# Side-chain substitutions in a minibinder against a DUF4426 domain-containing protein

A phenylalanine at the very end of the chain marked the site on this target, a DUF4426 domain-containing protein. It belonged to a hydrophobic tail, and the rest of the site consisted mainly of an acidic loop and several strand residues. Every structure and binding outcome described here came from computational prediction, and none was measured.

Target sequence: MINGILMARLGAFTIALALAGTSVFGKKDAYRFKFGLISPNSQGSAEVYLETKEIEKHADLAYAHGFSIKRKDGAQFFLYYVVRFPEPMKNLPEGIEQYYTVLKGGKALQSKEELVWELNRSFVFDKSDPVGLYEIKIYTDGELYRKIEYNVAPVPEFDF

Starting binder sequence: NNNGGPLSKEEKRKVRMKIRKFTKKYFKDFKKKKEGVEEKIRVFMDYLRKIAKLFMKKLGIKEDNEKALKDLDEILDEEFEKFKKKVLS

In silico complex, binder last:
């Protein structure tokens, strides 16, 4: 997980364009947001191809999950997120502080706040990452936008 | 298998069961949104192929066993069509 987080943090980056005005479409949700199984599309950007909160822990594969978010009106926004693990992470990779603040003794990681047009974030698992109930809280412009609780299950083993 | 031959009947059954565990697990999520779903199922099957190959390796089947890989691809094609029909029905 942590190594995958660091590698996945080459996240989506869009050249800023000056846009006339901002508006909130429908007053229900100002963002296009997806969480689930994610894979690079033909342009190399991460794309959520299956929205789900049920994730398999495949530490031996580049099996990714994550989220994508952009404003419906195309404006930039500040974004950070906090990932909470079901138990404290004990084997954090070197250099993780370049990208995350380690919280609660390793039970949570807070990303650095970025000004983005869009963010597509992929995570992969390391063998030491716990199974259980994970949580991502996503903050836009300093306010909690979305809380995603998702289950990370071990790969079922068969006796043969 | 260890001798480089095709998958046995029992090995095929085990591989199909592994694949079906994943398609059953995610069926409800795929059914929520049908727009572009066939392409999304194809991406999913690519990952299921990788999972199945890892599973076959754990069964003692060599990674370069061309006959077993051909059997796997036939199974994946069958399971893709079945799953697509279920999702789109």
């Amino acid at each position: 997980m942590i190594n995958g987080i660091l590698m996945a943090r080459l996240g989506a980056f869009t050249i800023a364009l000056a846009l006339a005005g901002t508006s909130v479409f429908g007053k229900k949700d100002a963002y296009r947001f997806k969480f689930g199984l994610i894979s690079p599309n033909s342009q190399g950007s991460a794309e959520v191809y299956l929205e789900t909160k049920e994730i398999e822990k495949h530490a031996d594969l580049a099996y990714a999950h994550g989220f994508s978010i952009k404003r419906k009106d195309g404006a930039q926004f500040f974004l950070y997120y906090v990932v909470r693990f079901p138990e404290p992470m004990k084997n954090l990779p070197e250099g993780i502080e370049q990208y995350y603040t380690v919280l609660k003794g390793g039970k949570a990681l807070q990303s650095k706040e970025e000004l983005v047009w869009e963010l597509n974030r992929s995570f992969v698992f390391d063998k030491s990452d716990p199974v259980g109930l994970y949580e991502i809280k996503i903050y836009t412009d300093g306010e909690l936008y979305r809380k995603i609780e998702y289950n990370v299950a071990p790969v079922p083993e068969f006796d043969f | 298998n260890n001798n480089g031959g095709p998958l046995s009947k029992e090995e095929k059954r085990k591989v199909r069961m592994k694949i079906r565990k994943f398609t059953k697990k995610y069926f409800k999520d795929f059914k929520k949104k049908k727009e572009g779903v066939e392409e999304k199922i194809r991406v999913f099957m690519d990952y299921l192929r990788k999972i199945a190959k890892l599973f076959m390796k754990k069964l003692g089947i060599k990674e370069d066993n061309e006959k077993a890989l051909k059997d796997l691809d036939e199974i994946l094609d069958e399971e893709f069509e079945k799953f697509k029909k279920k999702v789109l029905s």

The binder had 89 residues and met the target with two helices. Helix 1 ran from the target's tail (P156, F158 and F160), past its acidic E54 and E56, to its L50 and T52. Helix 2 lay against target Y49, H58 and Y63 and also reached the tail. Each variant was built on the best design so far and compared with it.

## 1. K14S/Y26I

K14S/Y26I made the predicted binding far worse. In helix 1, K14 had rested on target F160, while Y26 had fitted among target L37, L50, T52 and E54, with hydrogen bonds to the E54 backbone and to Y63. The variant could not be placed reliably on the target. Isoleucine lacks the ring and hydroxyl of tyrosine, making position 26 the likelier cause, although the two substitutions were not separated. Neither was kept.

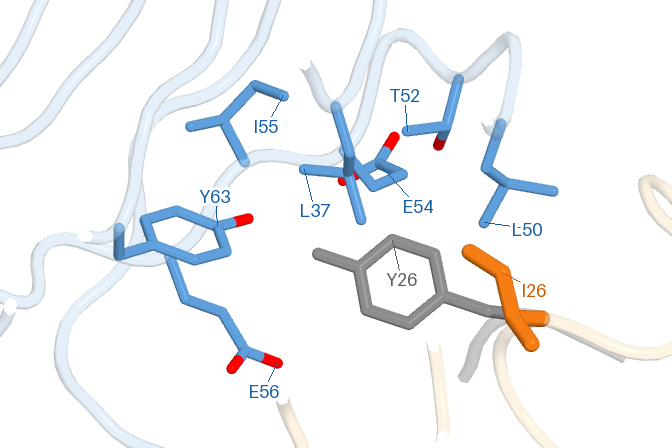
Y26I is shown near target L37, L50, T52, E54 and Y63, with the old side chain gray, the new one orange and target residues blue. Only one of the repeated predictions is pictured each time, with dashes for its possible hydrogen bonds; the text counts only contacts that most of the models share.

## 2. Y26E/V43A

The Y26E/V43A variant was computed to bind far more weakly than the starting design and was dropped. It gave no trustworthy arrangement with the target. Glutamate would have put a negative charge beside target E54 and removed a well-packed ring, while alanine shortened the helix 2 side chain that had touched target Y49. Either could have contributed.

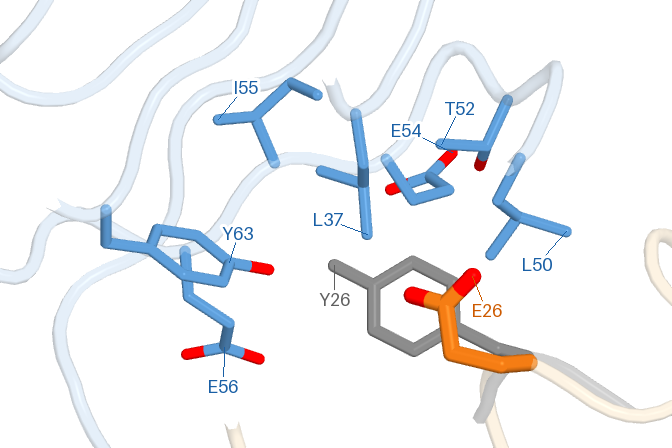
Y26E is laid onto the earlier design's pose, among target L37, L50, T52, E54 and Y63.

## 3. Y47F

When Y47F was modelled, the stability of the complex was about the same. This helix 2 ring leaned on target Y63 with or without its hydroxyl, suggesting that the hydroxyl added little. Binder F55 lost its contact with target F158 at no evident cost. The starting design stayed in place.

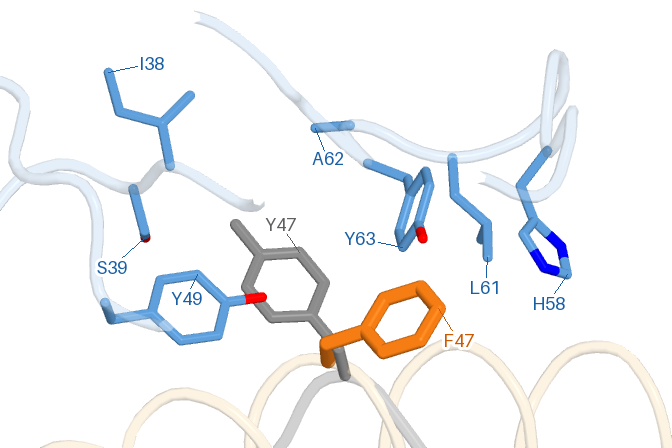
Y47F is shown with target S39, Y49, H58, L61 and Y63.

## 4. D29Y

The D29Y variant's affinity was estimated to be far lower than that of the starting design. In helix 1, D29 had sat against target L50 and T52 and formed a hydrogen bond with the threonine. With tyrosine there, the binder's placement became uncertain. A bulky ring probably could not reproduce that short polar link, and the aspartate was retained.

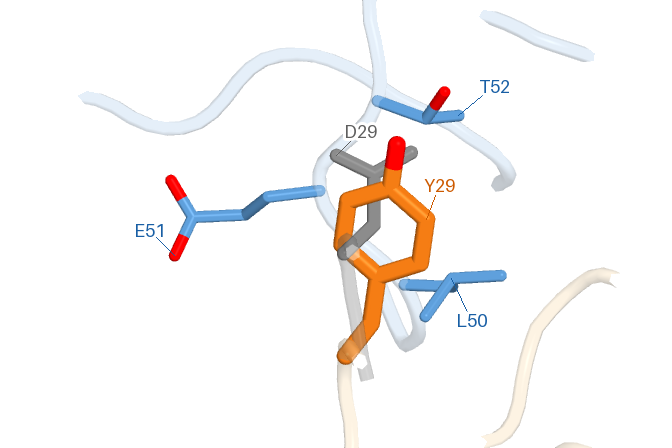
D29Y is shown beside target L50, E51 and T52.

## 5. K14N/F55V

Given K14N/F55V, the variant was expected to roughly equal the starting design in binding. Asparagine at position 14 still touched target F160. In helix 2, the smaller valine kept target F158 but no longer reached F160, and binder Y47 picked up target H58. The contacts with the tail appeared to tolerate some trimming, but the pair was not carried forward.

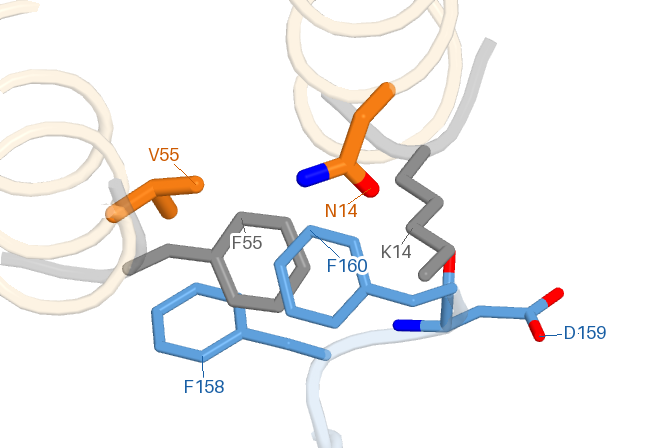
F55V and K14N are shown with target F158, D159 and F160.

## 6. K21Y

K21Y improved the predicted binding. Both lysine and tyrosine at this helix 1 position lay against target P156, but an aromatic face generally packs well on a proline ring, which may explain the gain. Binder Y26 also acquired packing and a hydrogen bond with target E56, so some of the benefit may have been indirect. This variant became the best design so far.

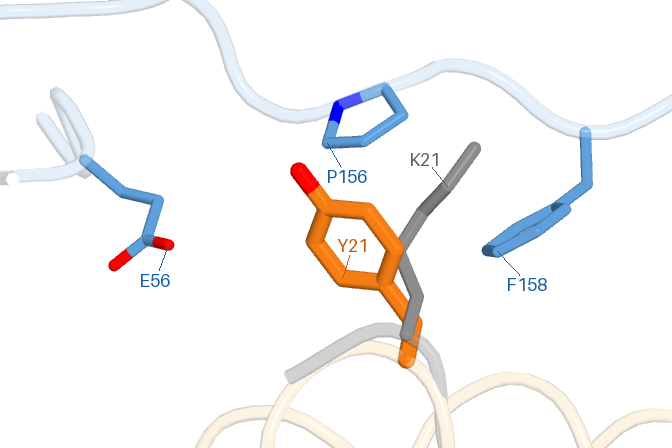
K21Y is shown with target E56, P156 and F158.

## 7. K33A/F44D

With K33A/F44D, the binder was predicted to hold the target far more weakly than the best design so far. K33, in a binder loop, had formed a salt bridge with target E51, despite lying near the like charge of target K34. F44 in helix 2 had rested on target Y49. No dependable pose emerged for the variant. Losing the salt bridge or replacing a packed ring with a carboxylate could each have been responsible, and both substitutions were discarded.

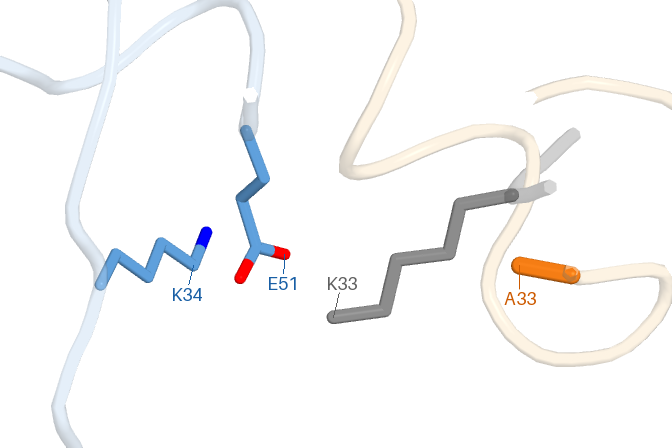
K33A is laid onto the earlier design's pose, near target K34 and E51.

## 8. K25R/K40M

Modelling K25R/K40M gave a less stable complex. The arginine in helix 1 kept the lysine's salt bridge to target E56 and added one to E54. The methionine in helix 2 stayed on target Y49 and removed a positive charge near target K34. Elsewhere, a hydrogen bond to target E56 passed from binder Y26 to Y21, and binder Y47 reached target L61. These mostly favorable-looking contacts did not explain the loss, and the pair was set aside.

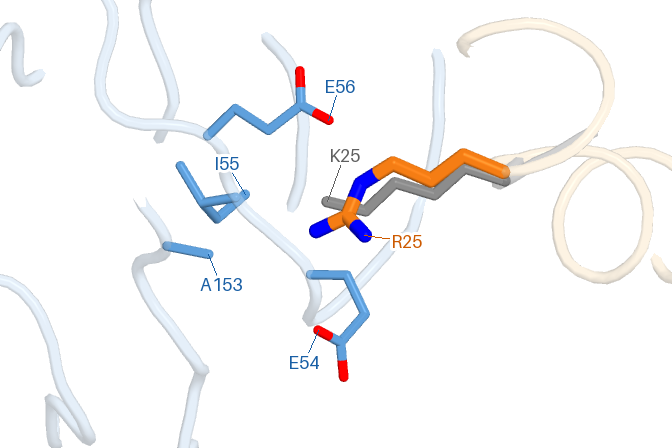
K25R is shown with target E54, I55, E56 and A153.

## 9. L54R

The estimated affinity of L54R was lower than that of the best design so far. Leucine at this helix 2 position had made a hydrophobic contact with target L61. Arginine found no lasting partner, and the binder adopted a different pose. A long, charged side chain seemed a poor match for that spot, so the leucine stayed.

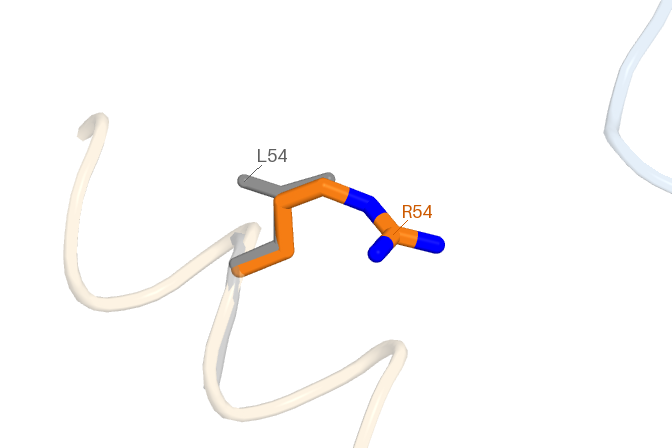
L54R is shown with the old binder laid onto the new pose and no target residue close enough to draw.

## 10. Y47L/K50Q

Given Y47L/K50Q, the variant was expected to surpass the best design so far by a wide margin. In helix 2, Y47 had contacted target S39, Y49 and Y63, whereas leucine settled against target A62 and Y63. Binder K50 had only grazed target L61, and its replacement glutamine packed against target A62.

Helix 1 contacts changed too. Binder K14 gained target F160, and Y21 gained packing and a hydrogen bond with target E56. Binder K18 and Y26 lost their hydrogen bonds to the target's P156 backbone and E56, respectively, and binder F22 left E56. The smaller side chains may have let both helices seat better, though neither substitution could be credited alone. Both joined K21Y in the best design so far.

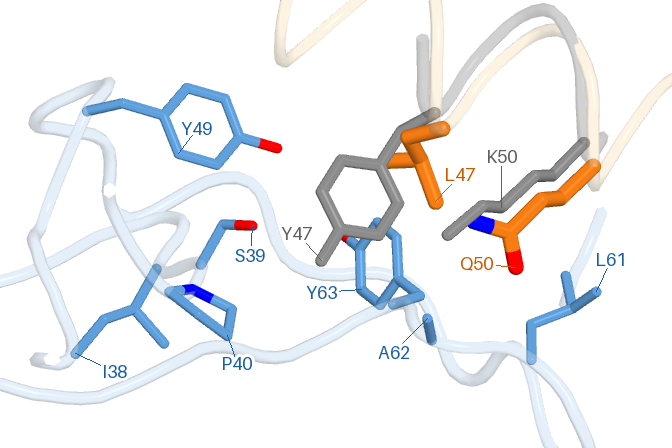
Y47L and K50Q are shown with target S39, Y49, L61, A62 and Y63.

## 11. D29L

D29L made the modelled binding far worse and was not kept. Leucine still touched target L50 and T52 but could not form the hydrogen bond to T52, and the nearby binder Y26 lost its packing on target T52 and E54. Together with D29Y, this suggested that hydrophobic contact was no substitute for the aspartate's polar link, which may also have helped hold Y26 in place.

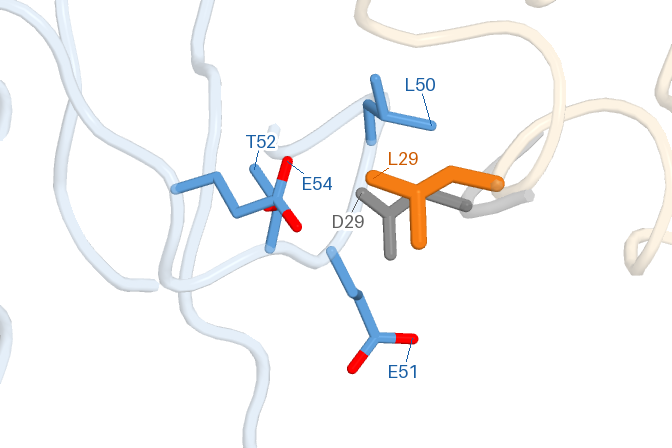
D29L is shown with target L50, E51, T52 and E54.

## 12. K25H

The K25H binder was computed to bind far more weakly than the best design so far. By this stage, the helix 1 lysine formed salt bridges with both target E54 and E56. Histidine, shorter and mostly neutral, managed only packing and a hydrogen bond with E56. Binder Y26 lost its packing on target E54, while binder M17 and F22 gained target F158 and E56, respectively. The lost charge pairing was the likely cause, and lysine was retained.

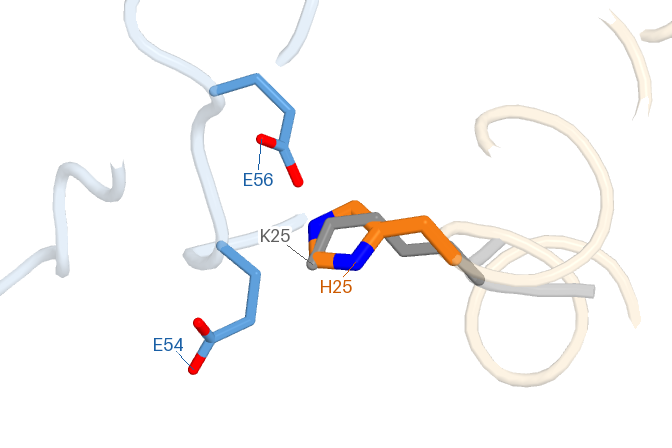
K25H is shown beside target E54 and E56.

## 13. K18L/F22Y

When K18L/F22Y was modelled, the complex was stabilized. In helix 1, K18 had touched target F158, and leucine reached both F158 and F160, a natural match for that hydrophobic tail. Binder F22 had rested on target H58, whereas tyrosine lay against target E56 and F158 and formed a hydrogen bond with E56. Binder Y21 gave up its contacts with E56, and Y26 lost target L37. Either substitution could have supplied the gain, and both were carried forward.

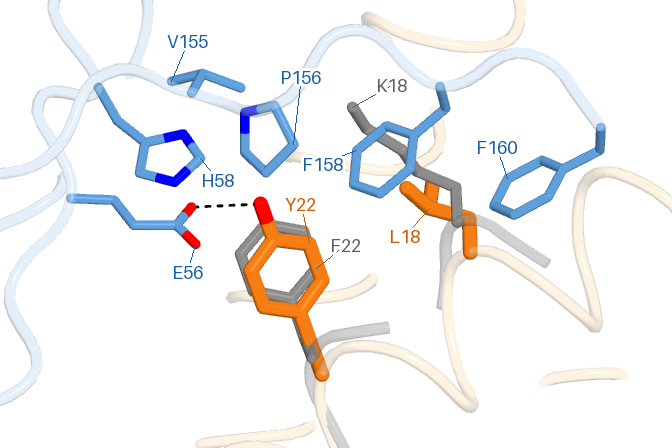
F22Y and K18L are shown with target E56, H58, P156, F158 and F160.

## 14. K14F/K33H

The K14F/K33H variant's affinity was estimated to be close to that of the best design so far. Phenylalanine extended position 14's contacts from target F160 to F158 and D159 as well. The loop histidine touched target E51 without the lysine's salt bridge. Binder M17, L18 and F55 all lost target F160, while binder E11, M17 and Y26 gained target F160, F158 and L37, respectively. Gains and losses may have cancelled, and the pair was not adopted.

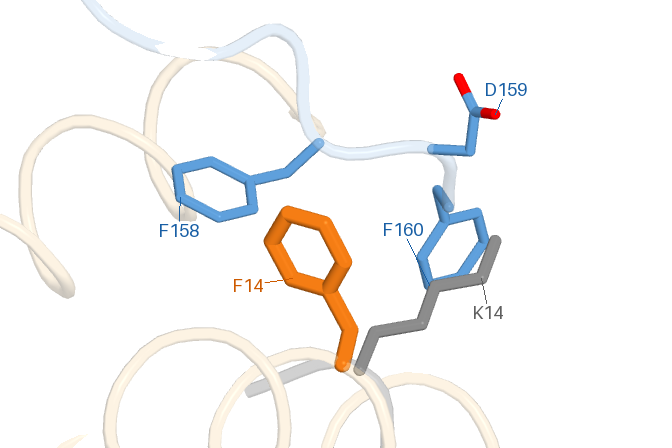
K14F is shown with target F158, D159 and F160.

## 15. Y22L/Y26W

Given Y22L/Y26W, the variant was expected to fall far short of the best design so far. In helix 1, L22 scarcely reached target E56 and lost the hydrogen bond to it. W26 kept only target L50, giving up T52, E54 and the backbone hydrogen bond. Binder K25 also lost its salt bridge to target E54, D29 its packing on target T52, and L18 its contact with target F160. Tryptophan may have been too bulky and leucine too short and nonpolar, but their effects were not separated.

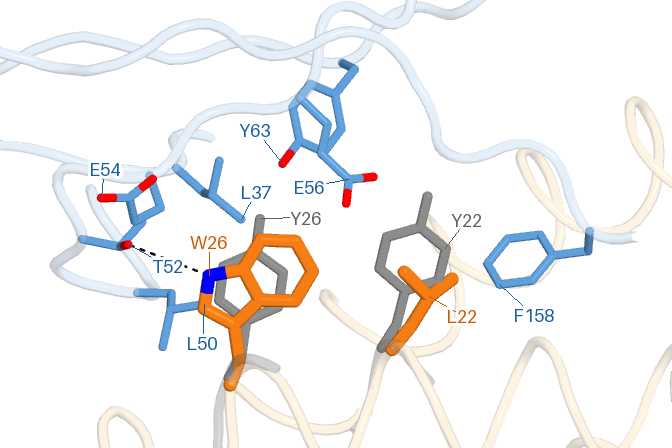
Y26W and Y22L are shown with target L50, T52, E54, E56 and F158.

## What this target wants from a binder

The best design overall was variant 13, carrying K18L/K21Y/F22Y/Y47L/K50Q. It was predicted to bind far better than the starting design, and its interface was modelled with confidence.

Final binder sequence: NNNGGPLSKEEKRKVRMLIRYYTKKYFKDFKKKKEGVEEKIRVFMDLLRQIAKLFMKKLGIKEDNEKALKDLDEILDEEFEKFKKKVLS

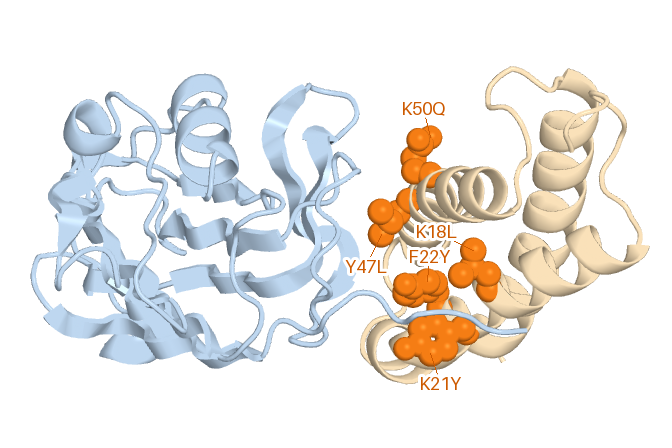
The whole final complex is shown with the target pale blue, the binder pale orange and the side chains that differ from the start as orange spheres.

Along helix 1, the predictions favored specific polar partners for the target's T52, E54 and E56: tyrosine at binder position 26, aspartate at 29 and lysine at 25. Toward the target's tail, they favored tyrosine at 21 against P156, and leucine at 18 together with tyrosine at 22, which spanned target F158 and E56. On helix 2, they favored leucine at 47 paired with glutamine at 50, and leucine at 54 against target L61. Binder positions 14 and 55 appeared more forgiving.

The predictions argued against nonpolar or bulky residues at 29, histidine at 25 and arginine at 54. Every variant that replaced Y26 was computed to be far worse, although each carried a second substitution, and K33A/F44D fared similarly. Extra contacts alone did not ensure better predicted binding, as K25R/K40M showed.